Redesigning a nanobody against an Aspergillus ABM domain-containing protein

The target is an ABM domain-containing protein from Aspergillus, or one domain of it: MAEIHLIATLRPAPGKAAEVHPSHFLPRFALRRSLFTDLQLRQILCETAENVEQLEPSCLTFLLTECRRPDDTIEFKVIERWASQEALEQHQHKSWLRTMYTAFDERDLLAGPEEIEMLKVISGFTTR

The starting binder is a nanobody, numbered sequentially rather than by an antibody scheme: DVQLVESGGGLVNPGGSLRLSCAASGRTSSKDAIGWFRQAPGKEREFVVAINWKFIFRDAVSLEGRFTISRDNAKNTVYLQINSLRPEDTAVYYCASGSSKDPDLWRDEGSWDYWGQGTLVTVSS

Backbone model:
């Protein structure tokens, strides 16, 4: 069975990426009660990464990263590795993930569509 | 019913660029997916990239970042920008329209309900 590798890219709409502040703290149980309605995009994606870690053992890698583009906008990239195509499909049908995407749409959190790039590994390793 | 018309194909030198257009008309929806496939001589038709209102989905390994999809909702048109063209990009490029909201299904030709006639891209060797 071939593992699935992909990168998802999310671009926040203007003013929708929360500022990173050293004192910012979101307890895990508080995020579940929020149902994504009060959180900006960075915080929502952080909660999503925690849900994947806790609830989806067939996800082998799920790294939320950010970078600053040449036009000074922020872009989030999620680096994902799934044990199988079936594991990825099960993930895509999770109700909490549907709730997240509803929040993206209803609150206009994204500047454009989420970009998903499926990758073929040709060389390398994931863990030493 | 949806009508799809591709344009923008032609002969180009290696390293050049082309912008293909897929104009949609008829019973369209802003939530429909529009995708690009290509068929090189002697090869099976292959998925390139697709877009709907939520997602862009592509196989980055085979495209090396040279293909960029965008949509103009006012014109109901999807564009495929192809940069750094190579002889192996020579193919007939087809656009397709479908109602599937699941990007995992977009690589399957059977998931697409309507197809254009295709536009030929030839990259000289």

The site combines a target strand, Glu114 to Met118, with the preceding Pro113 and helical residues between Gln85 and Asp105. The nanobody's CDR2 pairs with the strand through backbone hydrogen bonds, while CDR3 lies near target Glu89. All structures and binding effects here are computed, and only experiments could confirm them. Each variant is compared with the parent sequence, the best design so far.

The first variant changes Ile51 to Pro, Arg58 to His and Asp59 to Ser in CDR2. Arg58 pairs with the strand and forms a salt bridge with target Glu117, Asp59 grazes Met118, and Ile51 has no steady contact. Predicted affinity falls sharply, and no reliable complex emerges. Proline may distort the backbone, but the three effects cannot be separated.

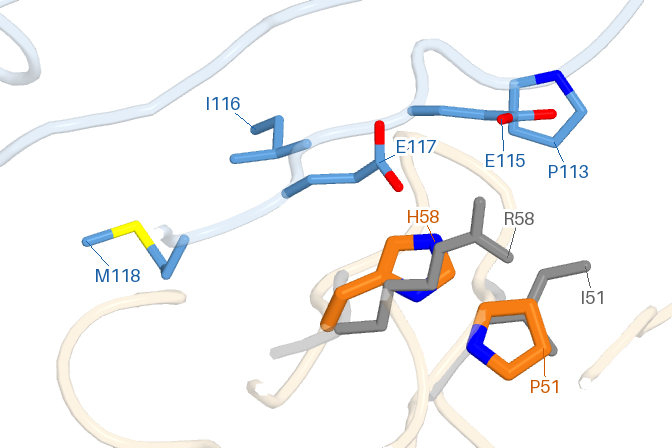
Arg58 to His and Ile51 to Pro, overlaid on the parent's pose near target Glu117 and Met118, with old side chains gray, new ones orange and target residues blue. The close-ups each come from a single predicted structure, whose polar contacts are dashed; the text counts only contacts that most of the models share.

Next comes Asp104 to Ile in CDR3, where the aspartate lies near the similarly negative target Glu89. The variant ranks far better and becomes the parent sequence. Ile104 rests against target Gln85 and Leu88, so the gain probably comes from exchanging charge repulsion for hydrophobic packing.

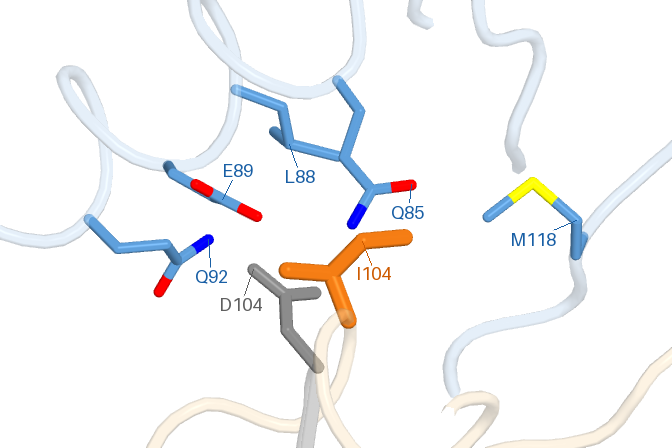
Asp104 to Ile beside target Gln85, Leu88 and Glu89.

Arg58 to Asn replaces a side chain that, in this parent, forms a salt bridge with target Glu115 and lies along Glu117. Predicted affinity falls. Asparagine keeps the backbone hydrogen bonds but loses both side-chain contacts, suggesting that this acidic patch prefers a long, positive residue.

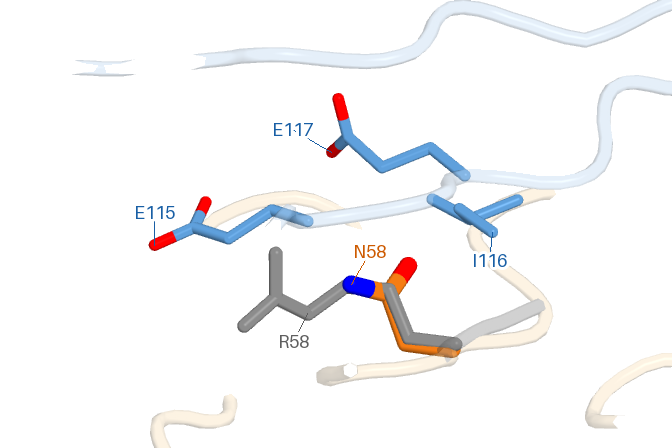
Arg58 to Asn beside target Glu115 and Glu117.

Another variant combines Lys54 to Tyr, Phe55 to Ile and Ile104 to Leu. Lys54 bonds to the backbone of target Glu114, Phe55 touches Tyr101, Glu114 and Ile116, and Ile104 meets Gln85 and Leu88. It ranks far worse. Tyr54 reaches target Tyr101, Ile55 loses Glu114, and Leu104 trades Gln85 for Glu89 and Gln92. Even the framework gains contacts, so more contacts need not mean a better fit.

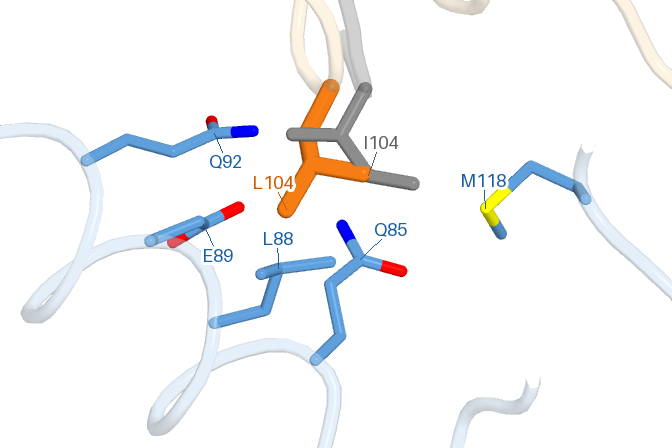
Ile104 to Leu among target Gln85, Leu88, Glu89 and Gln92.

Phe55 to Leu, Phe57 to Asn and Arg107 to Gln come together. Both rings touch target Ile116, while Phe57 and Arg107 touch Met118. Predicted affinity falls steeply, with no dependable binding position. Removing both rings may leave the strand's hydrophobic side chains poorly covered.

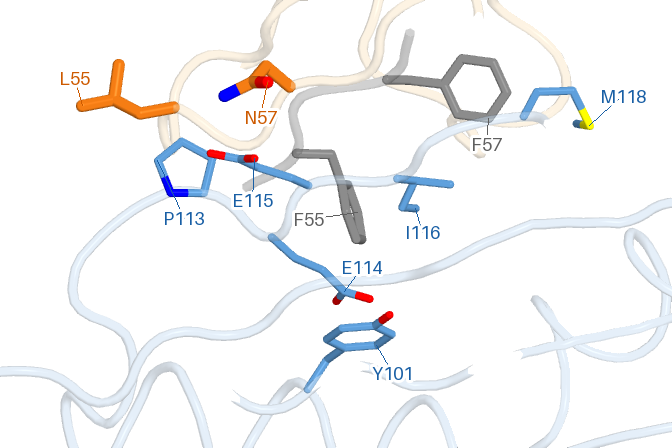
Phe55 to Leu and Phe57 to Asn, overlaid on the parent's pose near target Tyr101, Ile116 and Met118.

The next substitutions are Ile56 to Val, Pro103 to Arg and Ile104 to Leu. Ile56 sits against target Pro113 and Glu115, Pro103 brushes Ile116, and Ile104 meets Gln85 and Leu88. The combination ranks worse. Val56 keeps the same partners, Arg103 packs against target Ile116, and Leu104 again shifts off Gln85. These contacts reveal no clear cause.

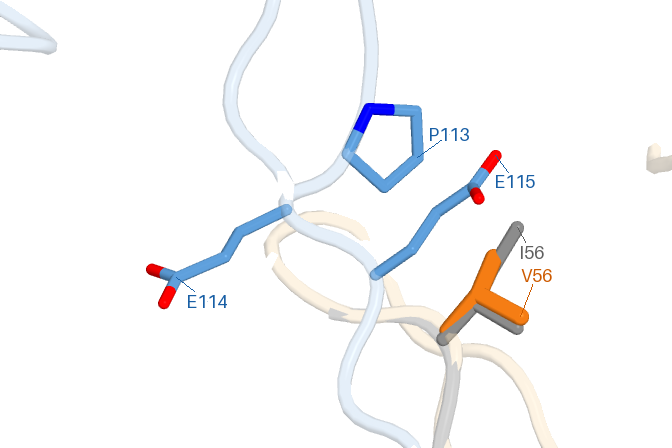
Ile56 to Val beside target Pro113 and Glu115.

Ile56 to Tyr and Pro103 to Ile revisit the positions facing target Pro113 and Ile116, respectively. The fall in predicted affinity is large. Ile103 rests on target Ile116, but Phe55 loses that contact and Tyr56 loses Pro113. The bulkier residues may unsettle the fit along the strand.

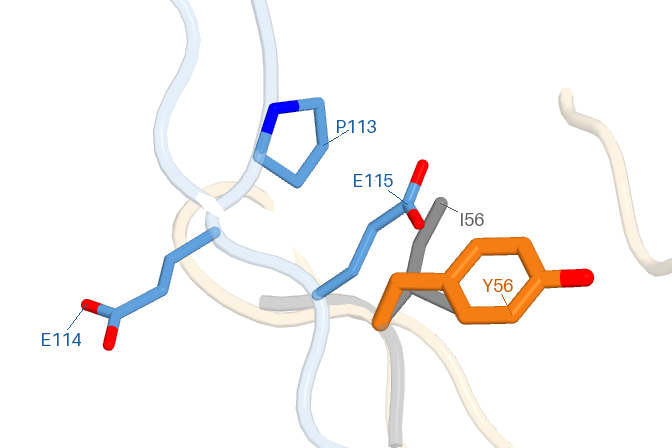
Ile56 to Tyr beside target Pro113, Glu114 and Glu115.

Phe55 to Asn, alone, replaces the ring lying against target Tyr101, Glu114 and Ile116. This variant ranks far worse. Asparagine makes a hydrogen bond to target Glu114 but none of the packing contacts, and that bond apparently cannot replace a broad hydrophobic surface.

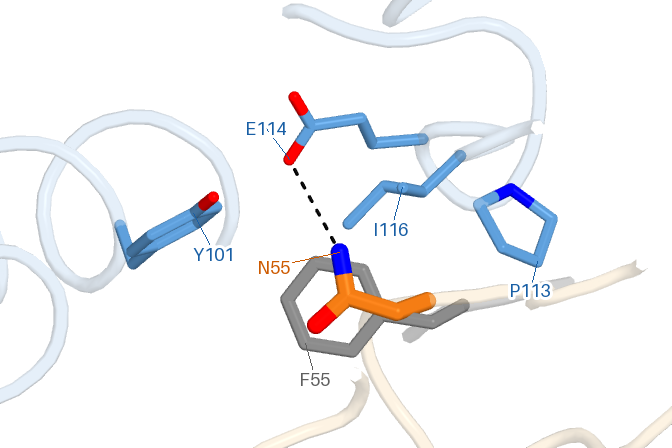
Phe55 to Asn among target Tyr101, Glu114 and Ile116.

Ile56 to Asn and Arg58 to Thr alter two strand-pairing residues that together cover target Pro113, Glu115 and Glu117. Predicted affinity falls sharply, and the nanobody's placement becomes uncertain. Losing both hydrophobic packing and a complementary charge is a plausible cause.

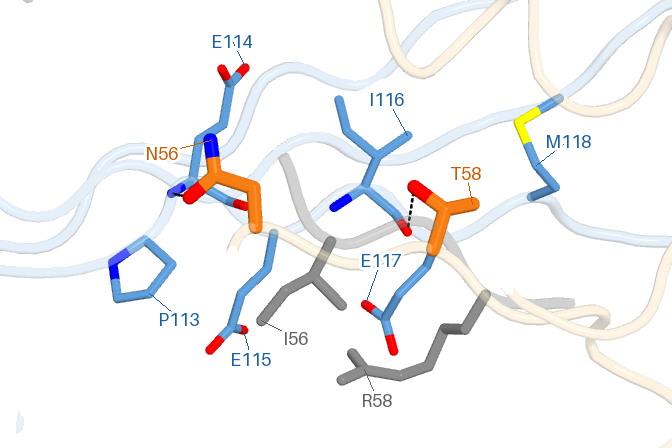
Ile56 to Asn and Arg58 to Thr along target Pro113 through Met118.

Lys54 to Arg is then paired with Asp59 to His. Lys54 contacts target Glu114 through the backbone, and Asp59 only skims Met118. The pair ranks far worse and yields no trustworthy complex. The parent's sparse side-chain contacts here do not explain why.

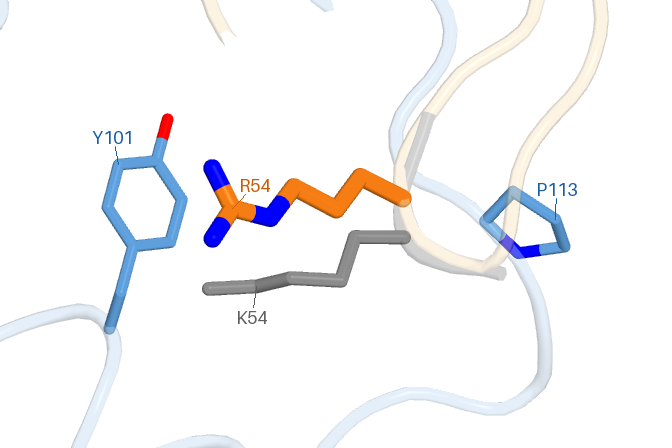
Lys54 to Arg, overlaid on the parent's pose near target Tyr101 and Pro113.

Arg107 to Leu changes a CDR3 residue that leans on target Met118. Predicted affinity is essentially unchanged, and the parent sequence stays. Leucine makes the same contact, so the charge seems to matter little.

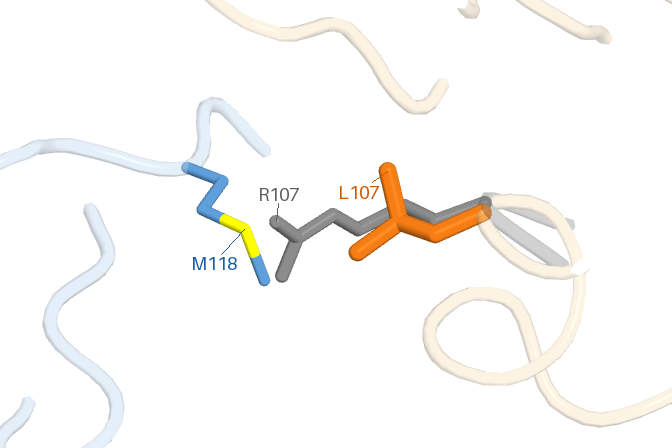
Arg107 to Leu beside target Met118.

Lys54 to Arg and Arg58 to Lys swap two positive residues, the first backbone-bonded to target Glu114 and the second touching Glu115 and Glu117. Predicted affinity rises, and both substitutions enter the parent sequence. Lys58 preserves the existing contacts, while Arg54 adds packing against target Tyr101 and a salt bridge with Asp105. These may explain the gain, though neither substitution is tested alone. Since Arg54 is tolerated here, suspicion for the earlier loss shifts toward His59.

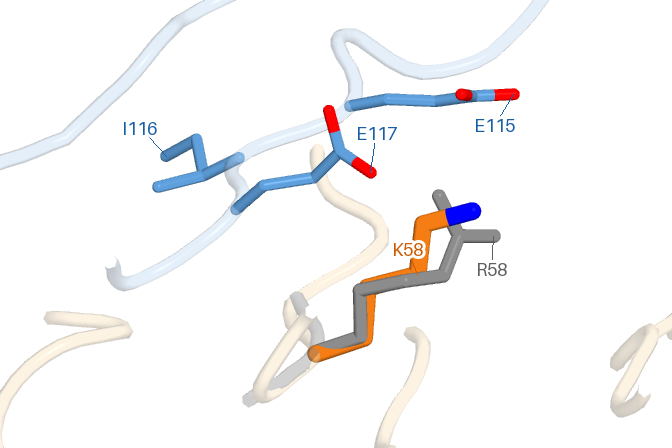
Arg58 to Lys beside target Glu115 and Glu117.

Phe55 to Trp, Phe57 to Asn and Asp102 to Glu follow. The phenylalanines flank target Ile116, and Asp102 in CDR3 touches Gln92. The variant ranks far worse and cannot be placed reliably. Tryptophan may be too large, or Asn57 too small and polar.

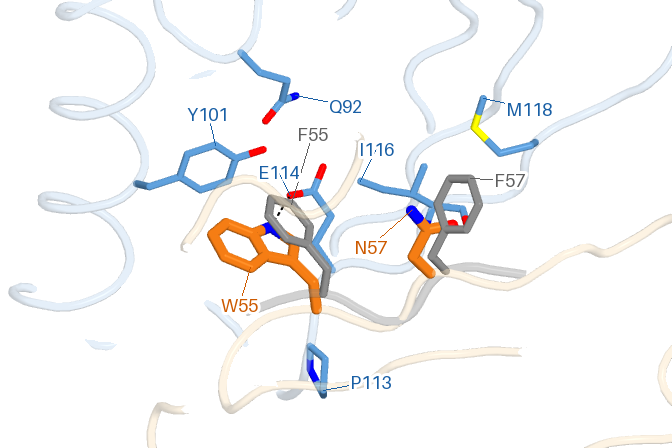
Phe55 to Trp and Phe57 to Asn near target Tyr101, Ile116 and Met118.

Arg54 to Gly and Phe57 to Trp change one residue contacting target Tyr101 and Asp105 and another covering Ile116 and Met118. Predicted affinity falls heavily, with no well-defined complex. Glycine cannot make the salt bridge and tryptophan may crowd the strand, so either could be responsible.

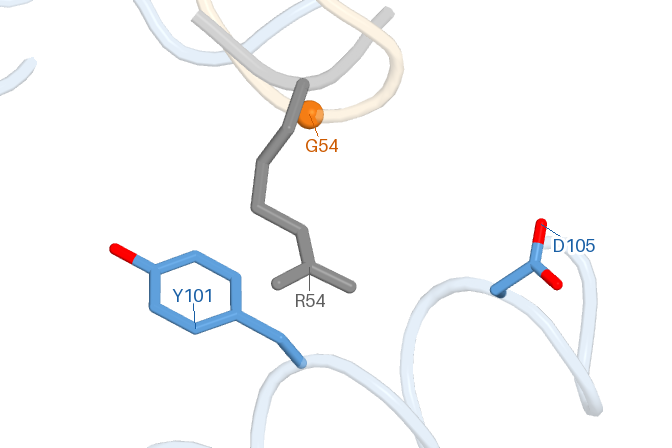
Arg54 to Gly beside target Tyr101 and Asp105.

Trp53 to Asn, Asp102 to Thr and Leu105 to Glu replace residues touching target Asp105, Gln92 and Glu89, respectively. This variant ranks better and becomes the parent sequence. Thr102 hydrogen-bonds to target Gln92 and Glu105 to target His93, while the binder's Pro103 and Ile104 gain helix contacts. Closer engagement of CDR3 may outweigh the scant contact from Asn53 and the like charges of Glu105 and target Glu89, but no single substitution can be credited.

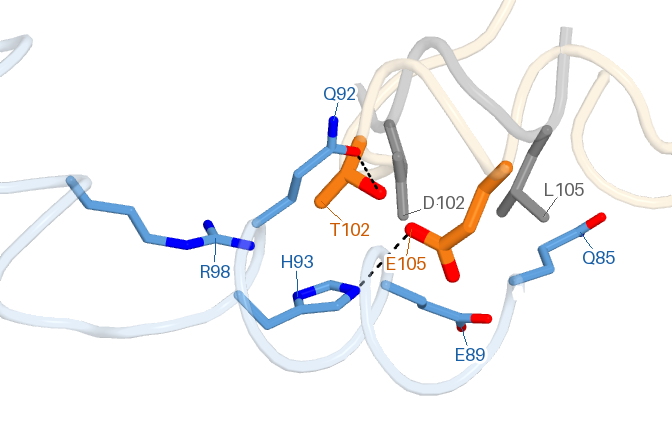
Asp102 to Thr and Leu105 to Glu near target Glu89, Gln92 and His93.

Phe55 to Met, Thr102 to Ala and Ile104 to Tyr span both loops. Phe55 touches target Tyr101 and the strand, Thr102 meets Gln92 and His93, and Ile104 nestles between the helix and Met118. Predicted affinity falls sharply. Met55 loses target Tyr101, Ala102 loses His93 and the hydrogen bond to Gln92, and Tyr104 reaches Ile116 as Pro103 loses it. Lost contacts and crowding may both contribute.

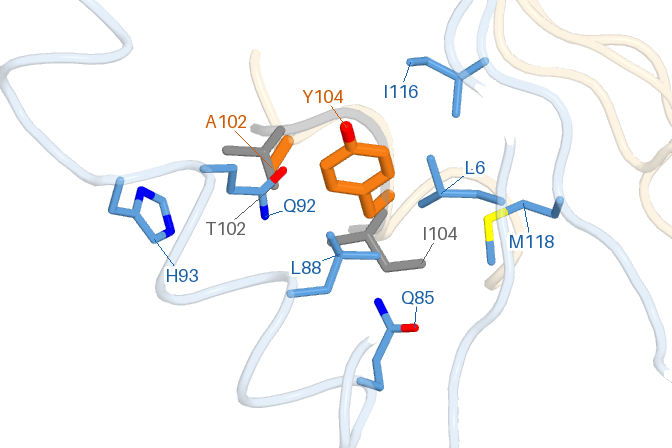
Ile104 to Tyr and Thr102 to Ala near target Leu88, Gln92, His93 and Ile116.

The best design carries Trp53 to Asn, Lys54 to Arg, Arg58 to Lys, Asp102 to Thr, Asp104 to Ile and Leu105 to Glu. It ranks far better than the start and has a confidently predicted interface: DVQLVESGGGLVNPGGSLRLSCAASGRTSSKDAIGWFRQAPGKEREFVVAINNRFIFKDAVSLEGRFTISRDNAKNTVYLQINSLRPEDTAVYYCASGSSKTPIEWRDEGSWDYWGQGTLVTVSS

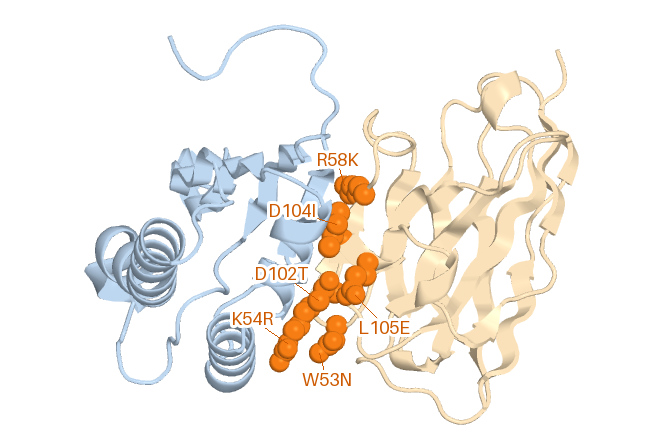
The final complex, with the target pale blue, the binder pale orange and the side chains that differ from the start as orange spheres.

Against this target, the predictions favor a binder that pairs with the strand through CDR2 and packs against the neighboring helix through CDR3. In CDR2, they favor phenylalanines at 55 and 57 over target Tyr101, Ile116 and Met118, isoleucine at 56 against Pro113, and long, positive side chains at 54 and 58 near the target's acidic residues. In CDR3, the clearest preference is hydrophobic isoleucine at 104, with hydrogen-bonding residues at 102 and 105 supported only as part of a combination. Position 107 accepts arginine or leucine. The predictions argue against aspartate at 104, short polar residues at 55 or 58 and, less certainly, extra bulk at 55 through 57 or at 104.